Changes to an antibody Fv modelled against an HNH nuclease domain

A phenylalanine, the first of an adjacent pair in a loop, marks one side of the site studied here, which continues across a helix into a second, largely polar loop. The target was an HNH nuclease domain-containing protein from a Parcubacteria group bacterium, possibly only one domain of it. All structures and effects on binding came from prediction, and none from laboratory measurement.

Target sequence: MLYLAKDDFFYPMCNKDSYVLEHRLVVAKSLGRNLHRWEIVHHINHVKDDNRLQNLQLVSDDRHKQITILERRIVHLEKKNAALKAQLQKR

Starting Fv: VH: QVQLQESGPGLVAPSQSLSITCTVSGFSLTSYNVNWVRQPPGKGLEWLGMIYTNGATEYNSALKSRLSISKDNSKSQVFLKMNSLHTDDTARYYCARFFRAAMDYWGQGTTVTVSS VL: DIVLTQSPASLSASVGETVTITCRASGNVYDLFAWYQQKQGKSPQLLVYYASNLLDGVPSRFSGSGSGTQYSLKINSLQPDDFGSYYCQHGFYYPPTFGGGTKLEIK

A model of the two together, with the target as the first chain:
Amino acid sequence: MLYLAKDDFFYPMCNKDSYVLEHRLVVAKSLGRNLHRWEIVHHINHVKDDNRLQNLQLVSDDRHKQITILERRIVHLEKKNAALKAQLQKR
Amino acid sequence: QVQLQESGPGLVAPSQSLSITCTVSGFSLTSYNVNWVRQPPGKGLEWLGMIYTNGATEYNSALKSRLSISKDNSKSQVFLKMNSLHTDDTARYYCARFFRAAMDYWGQGTTVTVSS
Amino acid sequence: DIVLTQSPASLSASVGETVTITCRASGNVYDLFAWYQQKQGKSPQLLVYYASNLLDGVPSRFSGSGSGTQYSLKINSLQPDDFGSYYCQHGFYYPPTFGGGTKLEIK
């Protein structure tokens, strides 16, 4: 596990003690973004301390599909709410 | 086509400030991080800093007290500011798109000369 | 900070030769490693990312290899267009530092 300072761009991936799993950080930095909690990094050769990028595969957990659907609906409803509030301010 | 273009002052006096604008096209600053790199004449490449898609920044620790990077996503512009210039800051300054932990597109660079 | 020790600093070779440039990192950089070519008076150009992936349009006579702390760029059958400077770069730890460069010259 690796320590990240609270102002690090990748800090949202940390646990409560400011540590992140090494293989997750390798993949996140290769993509230039944070990983979502439902994104799982798998070791291709099943050797868990072999964190070379070539040995890592990003996968998603099927149970997180429902969270994604709900998140999309929340974004949609938030946009609709903002539009309705703007219309009310015109009155 | 992805393009980056630096625009800077050319000649600057010591102790003054440097401002360089990187104008990008062919990609969004909300989707890609951007680096600043400089190269003194006849010397190697020195990383200066990065701005992330969300506006967070990272700086070369040796220069951090003098550097500021910002951007305007709607204008497709990234800004580099460096204070308290020395003659050692004479270099060609580049902006570069960061992707796959590498700098895949570079601007042409702009030469800044710090001289009395 | 990760220090990249790039060698050799300069190299003379003839067209048709094969050359290898090496870069040693002071710590593991997890294959987040890149190679650049810079011709005189021009911007650097990316050749290799992720240690061994050739950027589209880069001739197949270029190859990157290595992992952990040891990385190499190999150029088979040198062409006149290959002469210039080469730089390595790591991208896991910040700052993402560069090697000191290798100037590749015609013998």
């Amino acid at each position: 596990m690796l320590y990240l300072a609270k102002d690090d761009f990748f800090y949202p991936m940390c646990n409560k003690d400011s540590y992140v799993l090494e293989h997750r950080l390798v993949v996140a930095k290769s993509l230039g973004r944070n990983l979502h909690r439902w994104e799982i990094v798998h070791h291709i050769n099943h050797v868990k301390d072999d964190n070379r990028l070539q040995n890592l595969q990003l996968v998603s957990d099927d149970r997180h599909k429902q969270i994604t659907i709900l998140e999309r609906r929340i974004v949609h409803l938030e946009k609709k709410n903002a539009a309705l509030k703007a219309q009310l301010q015109k009155r | 086509q992805v393009q980056l273009q630096e625009s800077g002052p050319g000649l600057v006096a010591p102790s003054q400030s440097l401002s360089i604008t990187c104008t990008v096209s062919g990609f969004s600053l909300t989707s890609y991080n951007v680096n600043w790199v400089r190269q003194p004449p006849g010397k190697g490449l020195e990383w200066l800093g990065m701005i992330y898609t969300n506006g967070a920044t990272e700086y070369n620790s040796a220069l951090k007290s003098r550097l500021s990077i910002s951007k305007d996503n709607s204008k497709s512009q990234v800004f580099l500011k460096m204070n308290s210039l020395h003659t050692d800051d004479t270099a060609r300054y580049y902006c570069a798109r960061f992707f796959r932990a590498a700098m895949d597109y570079w601007g042409q660079g702009t030469t800044v000369t710090v001289s009395s | 900070d990760i220090v990249l020790t790039q060698s050799p600093a300069s190299l003379s070779a003839s067209v048709g030769e094969t050359v290898t440039i090496t870069c040693r990192a002071s710590g593991n950089v997890y294959d987040l490693f890149a190679w650049y070519q810079q011709k005189q008076g021009k911007s650097p150009q990316l050749l290799v990312y992720y240690a061994s992936n050739l950027l589209d349009g880069v001739p197949s006579r270029f190859s990157g290899s290595g992992s952990g702390t040891q990385y190499s760029l190999k150029i088979n059958s040198l062409q006149p267009d290959d002469f210039g400077s080469y730089y390595c770069q790591h991208g896991f730890y910040y700052p993402p530092t560069f090697g000191g460069g290798t100037k590749l010259e015609i013998k």

Numbering runs sequentially along each chain. Antibody residues are labelled heavy or light, and unlabelled residues belong to the target. The starting Fv served as the current lead until a variant displaced it.

The first round combined light Y50W and F92L. Light Tyr50, in CDR-L2, had hydrogen-bonded to the Ser30 backbone and rested on Ser30 and Leu53, while light Phe92, in CDR-L3, lay against Leu2, Leu25, Val26 and Lys29. The variant was predicted to be a far weaker binder than the current lead. It could not be placed reliably, perhaps because leucine covered less of the helix or tryptophan crowded it.

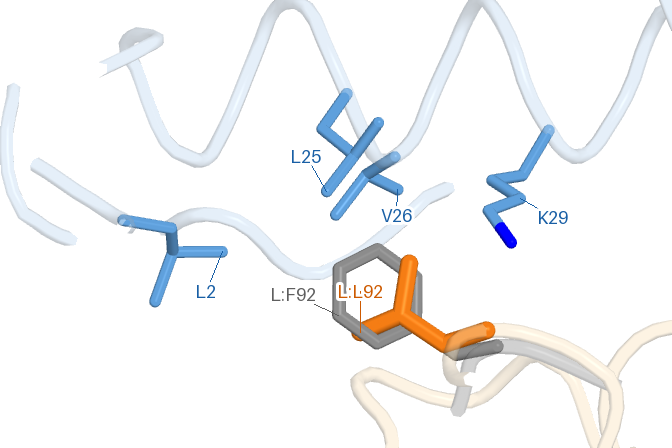
Light F92L near Leu25, Val26 and Lys29, with the old side chain gray, the new one orange and target residues blue. These views use one predicted model apiece and draw its polar contacts as dashes; a bond that most other predictions lack is treated as absent in the text.

Heavy R100Y and A101W came next, in CDR-H3, where the arginine had grazed Ser30 and the alanine both Lys29 and Ser30. Their effect was to reduce predicted binding sharply. No dependable pose emerged, and there may have been too little room for two aromatic rings.

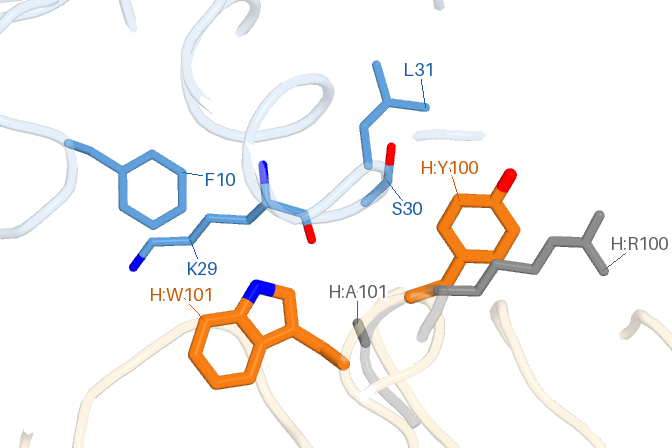
Heavy R100Y and A101W, overlaid on the earlier pose, near Lys29 and Ser30.

Light Y30H was paired with light Y94L. In CDR-L1, light Tyr30 had hydrogen-bonded to Glu22, packed against Glu22, Val26 and Asn51, and made a backbone bond with Leu53; light Tyr94 only brushed Phe10 and Lys29. Modelled binding after these changes was much reduced. The pose was uncertain, possibly because the shorter histidine could not reach Glu22 while covering Val26.

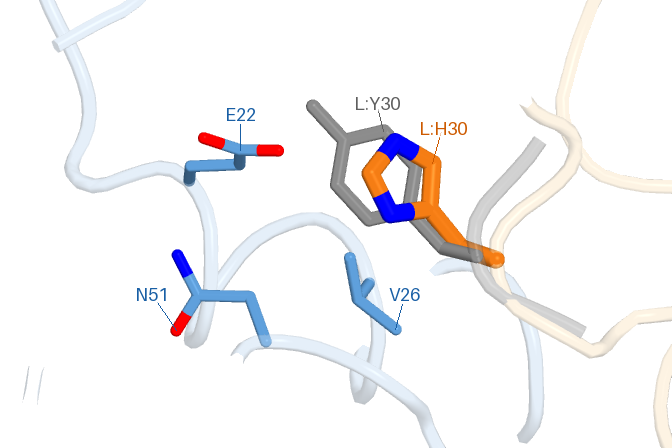
Light Y30H near Glu22, Val26 and Asn51.

Heavy Y52F removed the hydroxyl from a CDR-H2 ring lying on Phe9 and Phe10, and light F92L again altered the ring on the helix. This Fv was predicted to bind far more weakly than the current lead. It had no credible placement. Two such results cast suspicion on light F92L, although it was never tested alone.

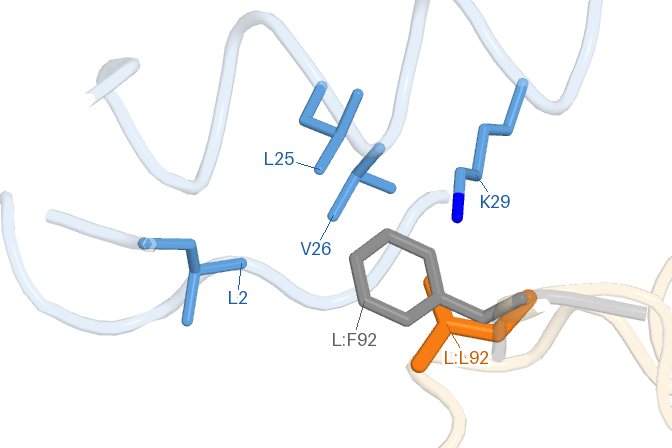
Light F92L, overlaid on the earlier pose, near Leu25, Val26 and Lys29.

Light L32S shortened a CDR-L1 residue nestled against Lys29, Ser30 and Leu53, and light Y94R replaced the tyrosine skimming Phe10 and Lys29. Together they lowered predicted binding greatly. No reliable complex formed; serine may have left a hydrophobic gap, or arginine may have repelled Lys29.

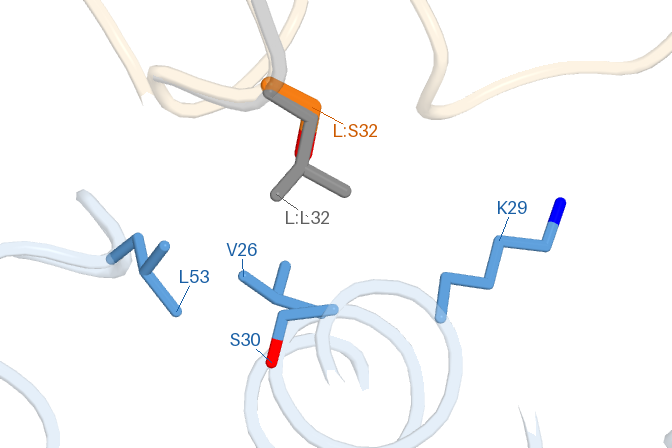
Light L32S, overlaid on the earlier pose, near Lys29, Ser30 and Leu53.

The following round made heavy A56V and E58R in CDR-H2. The alanine had scarcely touched Phe9, and the glutamate sat near the like-charged Asp8. Computed binding improved, and the variant became the current lead. Heavy Arg58 packed against Asp7, forming a salt bridge and a hydrogen bond to its backbone, whereas heavy Val56 only grazed Asp7 and Phe9. Turning repulsion into attraction beside two aspartates was the likelier explanation.

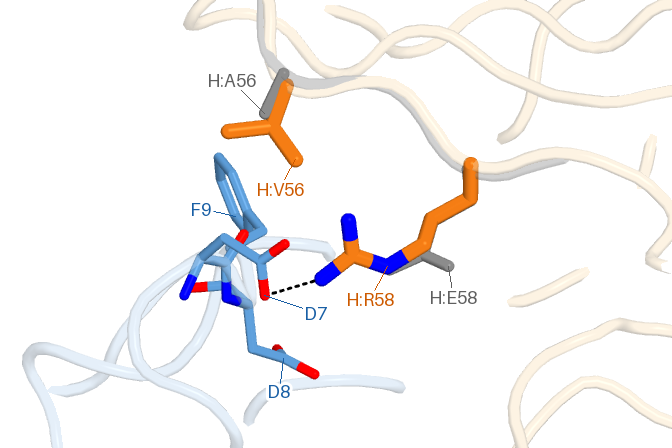
Heavy E58R and A56V near Asp7, Asp8 and Phe9, with the old binder overlaid on the new pose.

Heavy Y52H changed the ring resting on Phe9, and light Y49F a framework residue without lasting target contact. The result was a predicted binder comparable to the current lead, which was kept. Histidine still lay against Phe9 and light Phe49 made no steady contact, suggesting that a smaller ring could serve at heavy position 52.

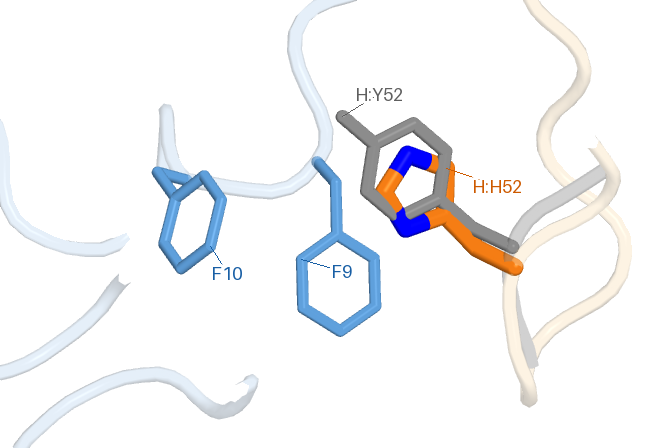
Heavy Y52H near Phe9 and Phe10.

Heavy F99Y and light N53Q altered CDR-H3 and CDR-L2 residues that had no persistent contact with the target. They left predicted binding about as it was and were not retained. Neither new side chain engaged the target, which probably explains the outcome, although heavy Arg58 lost its packing against Asp7.

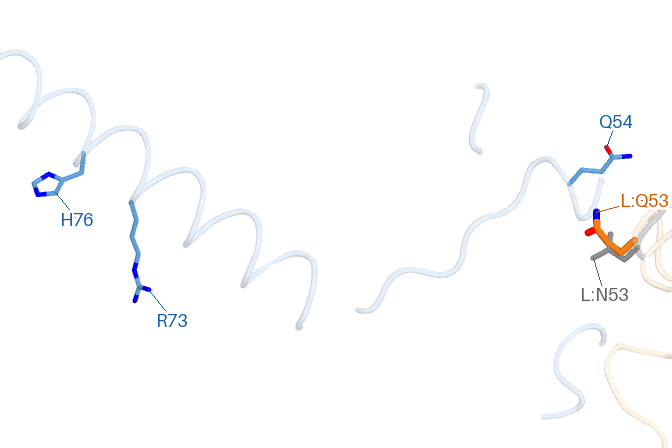
Light N53Q with Gln54, Arg73 and His76.

Light L32T and Y94H revisited the leucine against Lys29 and Ser30 and the tyrosine grazing Lys29. Modelled binding afterwards was far poorer. The Fv found no convincing pose, plausibly because threonine, short and polar, could not replace the leucine's packing.

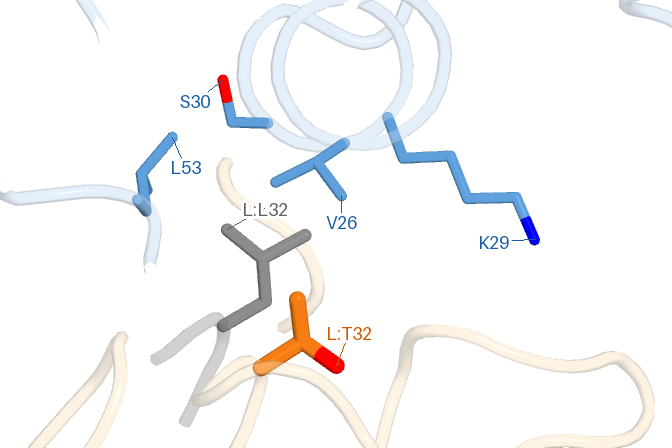
Light L32T near Lys29, Ser30 and Leu53.

Heavy N54I replaced a CDR-H2 asparagine lying against Phe9, and light Y30R the tyrosine spanning Glu22, Val26 and Asn51. The variant was predicted to be much weaker than the current lead. Its pose was unresolved. Arginine could in principle pair with Glu22, but may have lacked the flat surface that suited Val26; the isoleucine could also have been responsible.

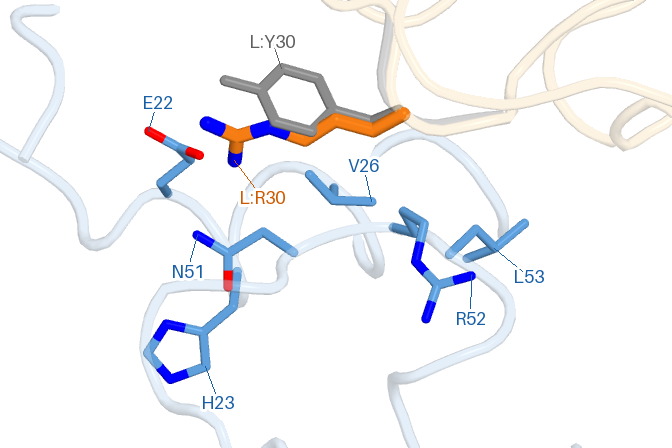
Light Y30R, overlaid on the earlier pose, near Glu22, Val26 and Asn51.

Light Y49D and Y50N exchanged adjacent tyrosines, the first without steady contact and the second bonded to the Ser30 backbone and packed against Ser30 and Leu53. Their net effect on predicted binding was negligible, and the current lead stood. Light Asn50 kept only the Leu53 contact, and light Asp49 made none. Light Leu32 lost its packing against Lys29, while heavy Arg58 stopped packing against Asp7 and gained a salt bridge to Asp8. The bond to Ser30 therefore seemed dispensable, unless the new bridge compensated.

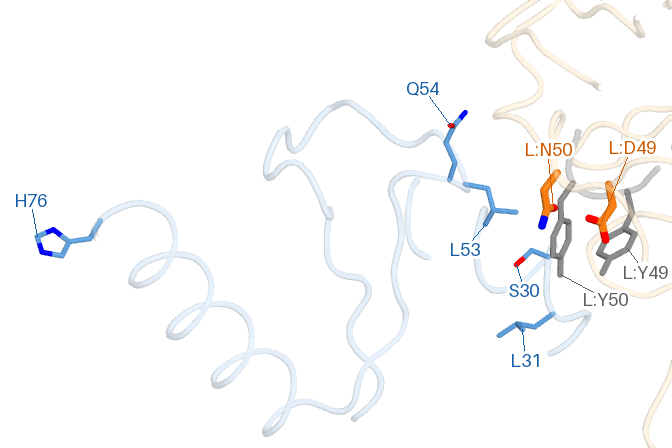
Light Y50N and Y49D with Ser30, Leu53 and Gln54.

Heavy N54S, heavy A101L and light L54I then altered, respectively, a contact with Phe9, a glancing approach to Lys29 and a residue with no stable contact. Computed binding fell steeply. No trustworthy pose remained. Leucine may have been too bulky at heavy position 101, as suspected of tryptophan, or serine too small to cover Phe9.

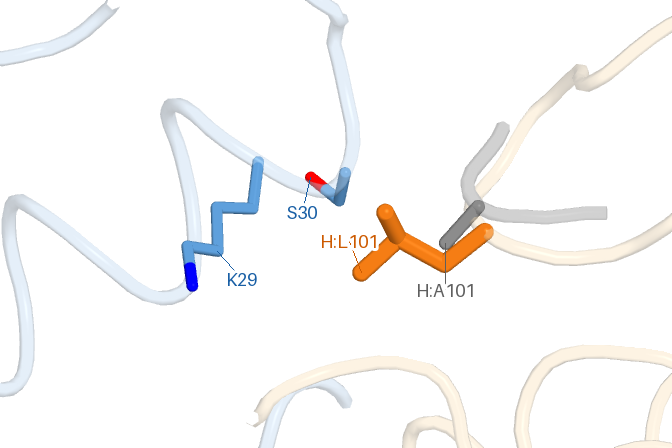
Heavy A101L near Lys29 and Ser30.

Heavy V56A restored alanine in place of the valine grazing Asp7 and Phe9. It was joined by heavy A101S, at the edge of Lys29, and heavy A102G, which lacked steady contact. This Fv was predicted to bind more strongly and became the current lead. The changed residues still touched little, but heavy Asn33 gained a hydrogen bond to the Gly32 backbone, heavy Phe98 packed against Leu31, and the heavy Arg58 salt bridge moved from Asp7 to Asp8. A more flexible CDR-H3 may have let the heavy chain settle closer.

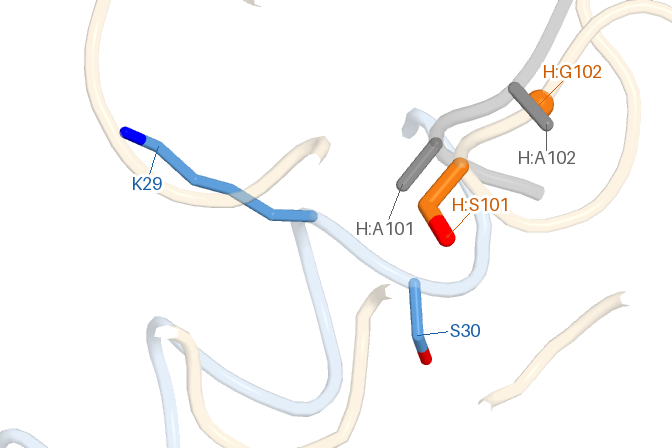
Heavy A101S and A102G with Lys29 and Ser30.

Light L32N replaced the leucine against Lys29, Ser30 and Leu53, while light S52N changed a CDR-L2 serine with no regular contact. Together they cut predicted binding severely. Light Asn32 only brushed Lys29 and Ser30. Light Asn52 gained a hydrogen bond to Gln54 and light Asp31 packed against Leu53, but these apparently could not offset the lost hydrophobic fit.

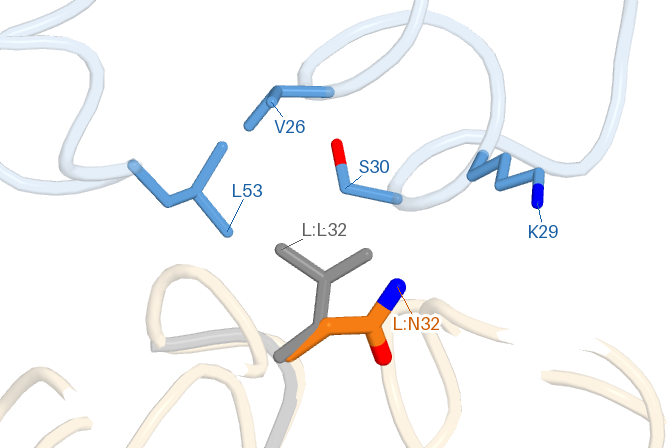
Light L32N near Lys29, Ser30 and Leu53.

The next round combined heavy F98Q with light D31N and Y50H. Heavy Phe98 had covered Leu31 and Gly32; light Asp31 had rested on Arg52 and bonded to the backbones of Leu53 and Gln54; light Tyr50 had engaged Ser30 and Leu53. Modelled binding was greatly reduced. Light His50 preserved the tyrosine's contacts and added a backbone bond to Gln54, and heavy Arg100 packed against Ser30. However, heavy Gln98 lost hold of the target, and light Asn31 engaged only Gln54. Losing the ring on Leu31, the carboxylate's backbone bonds, or both probably accounted for the decline.

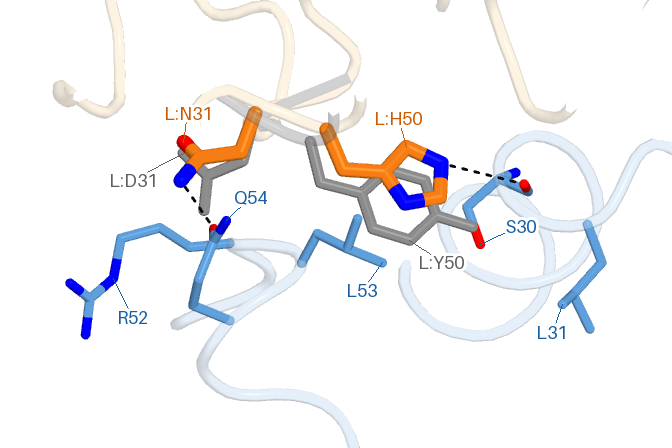
Light Y50H and D31N near Ser30, Arg52, Leu53 and Gln54.

Light S52T and P96Y changed CDR-L2 and CDR-L3 residues that made no sustained contact with the target. The variant was predicted to be a stronger binder and took over as the current lead. Neither new residue made steady contact either, so the contacts did not explain the gain.

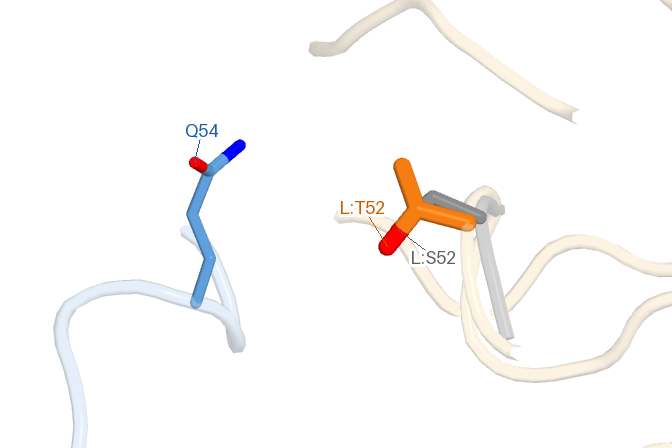
Light S52T with Gln54.

Heavy S101E enlarged the serine grazing Lys29 and Ser30, and light L32I rearranged the side chain packed against those residues and Leu53. The effect was a large drop in predicted binding. The pose was indeterminate. Glutamate may have been too large despite the nearby lysine, or isoleucine's branching too awkward beside the helix.

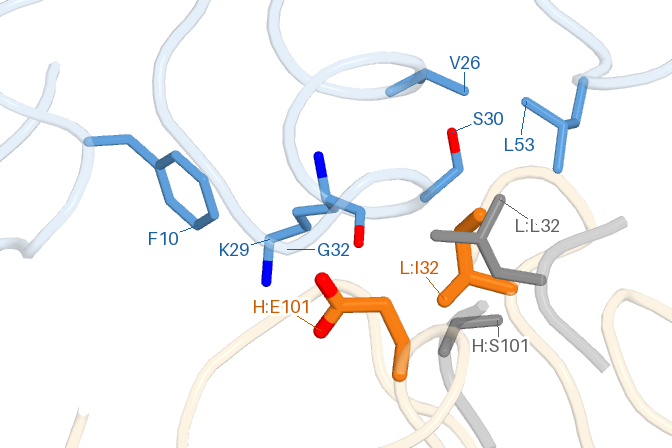
Light L32I and heavy S101E near Lys29, Ser30 and Leu53.

Heavy Y52L, light L32Y and light Y94P replaced the ring on Phe9, the leucine against Lys29, Ser30 and Leu53, and the tyrosine brushing Phe10 and Lys29. Computed binding was far worse. No secure pose was found, and crowding by the new tyrosine, loss of the ring on Phe9 or a proline-distorted loop could each have contributed.

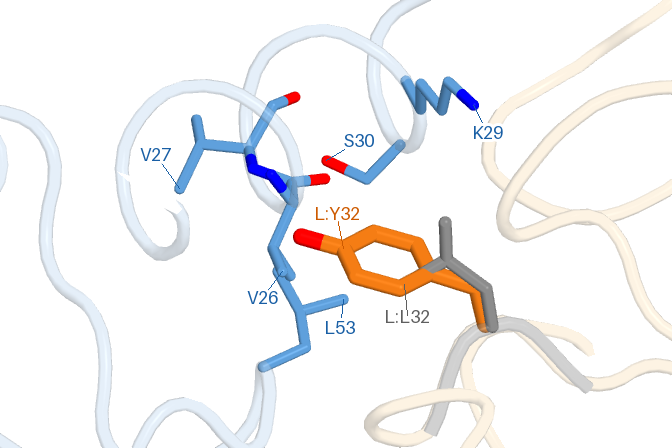
Light L32Y, overlaid on the earlier pose, near Lys29, Ser30 and Leu53.

The best design overall thus carried heavy E58R, A101S and A102G with light S52T and P96Y. It was predicted to bind far better than the starting Fv, with moderate confidence in its interface.

Final Fv: VH: QVQLQESGPGLVAPSQSLSITCTVSGFSLTSYNVNWVRQPPGKGLEWLGMIYTNGATRYNSALKSRLSISKDNSKSQVFLKMNSLHTDDTARYYCARFFRSGMDYWGQGTTVTVSS VL: DIVLTQSPASLSASVGETVTITCRASGNVYDLFAWYQQKQGKSPQLLVYYATNLLDGVPSRFSGSGSGTQYSLKINSLQPDDFGSYYCQHGFYYPYTFGGGTKLEIK

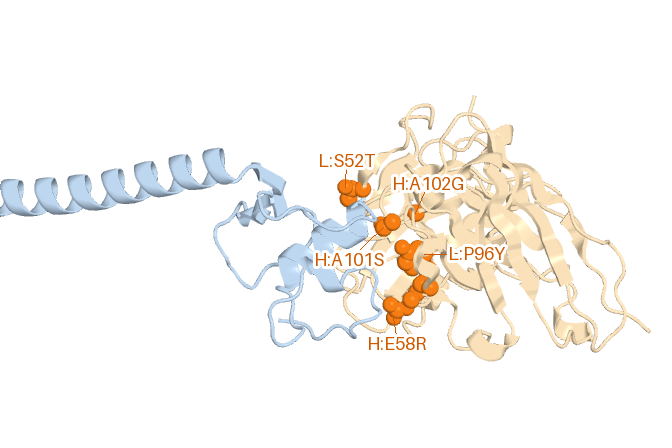
The final complex, with the target pale blue, the binder pale orange and side chains differing from the start as orange spheres.

The predictions favored a light chain fitted closely to the helix and adjoining loop: tyrosine at light 30 for Glu22 and Val26, aspartate at light 31 for the Leu53 and Gln54 backbone, leucine at light 32 against Lys29, Ser30 and Leu53, and phenylalanine at light 92 over Leu25, Val26 and Lys29. Light 50 was more permissive, accepting asparagine. On the heavy chain, they favored arginine at 58 beside Asp7 and Asp8, tyrosine or histidine at 52 and asparagine at 54 against Phe9, asparagine at 33 for the Gly32 backbone, phenylalanine at 98 on Leu31, and small residues at 101 and 102. They argued against an acid near Asp8, bulk at heavy 101, and replacing light Tyr30, Leu32 or Phe92. Because every round combined changes, each of these preferences remains an inference.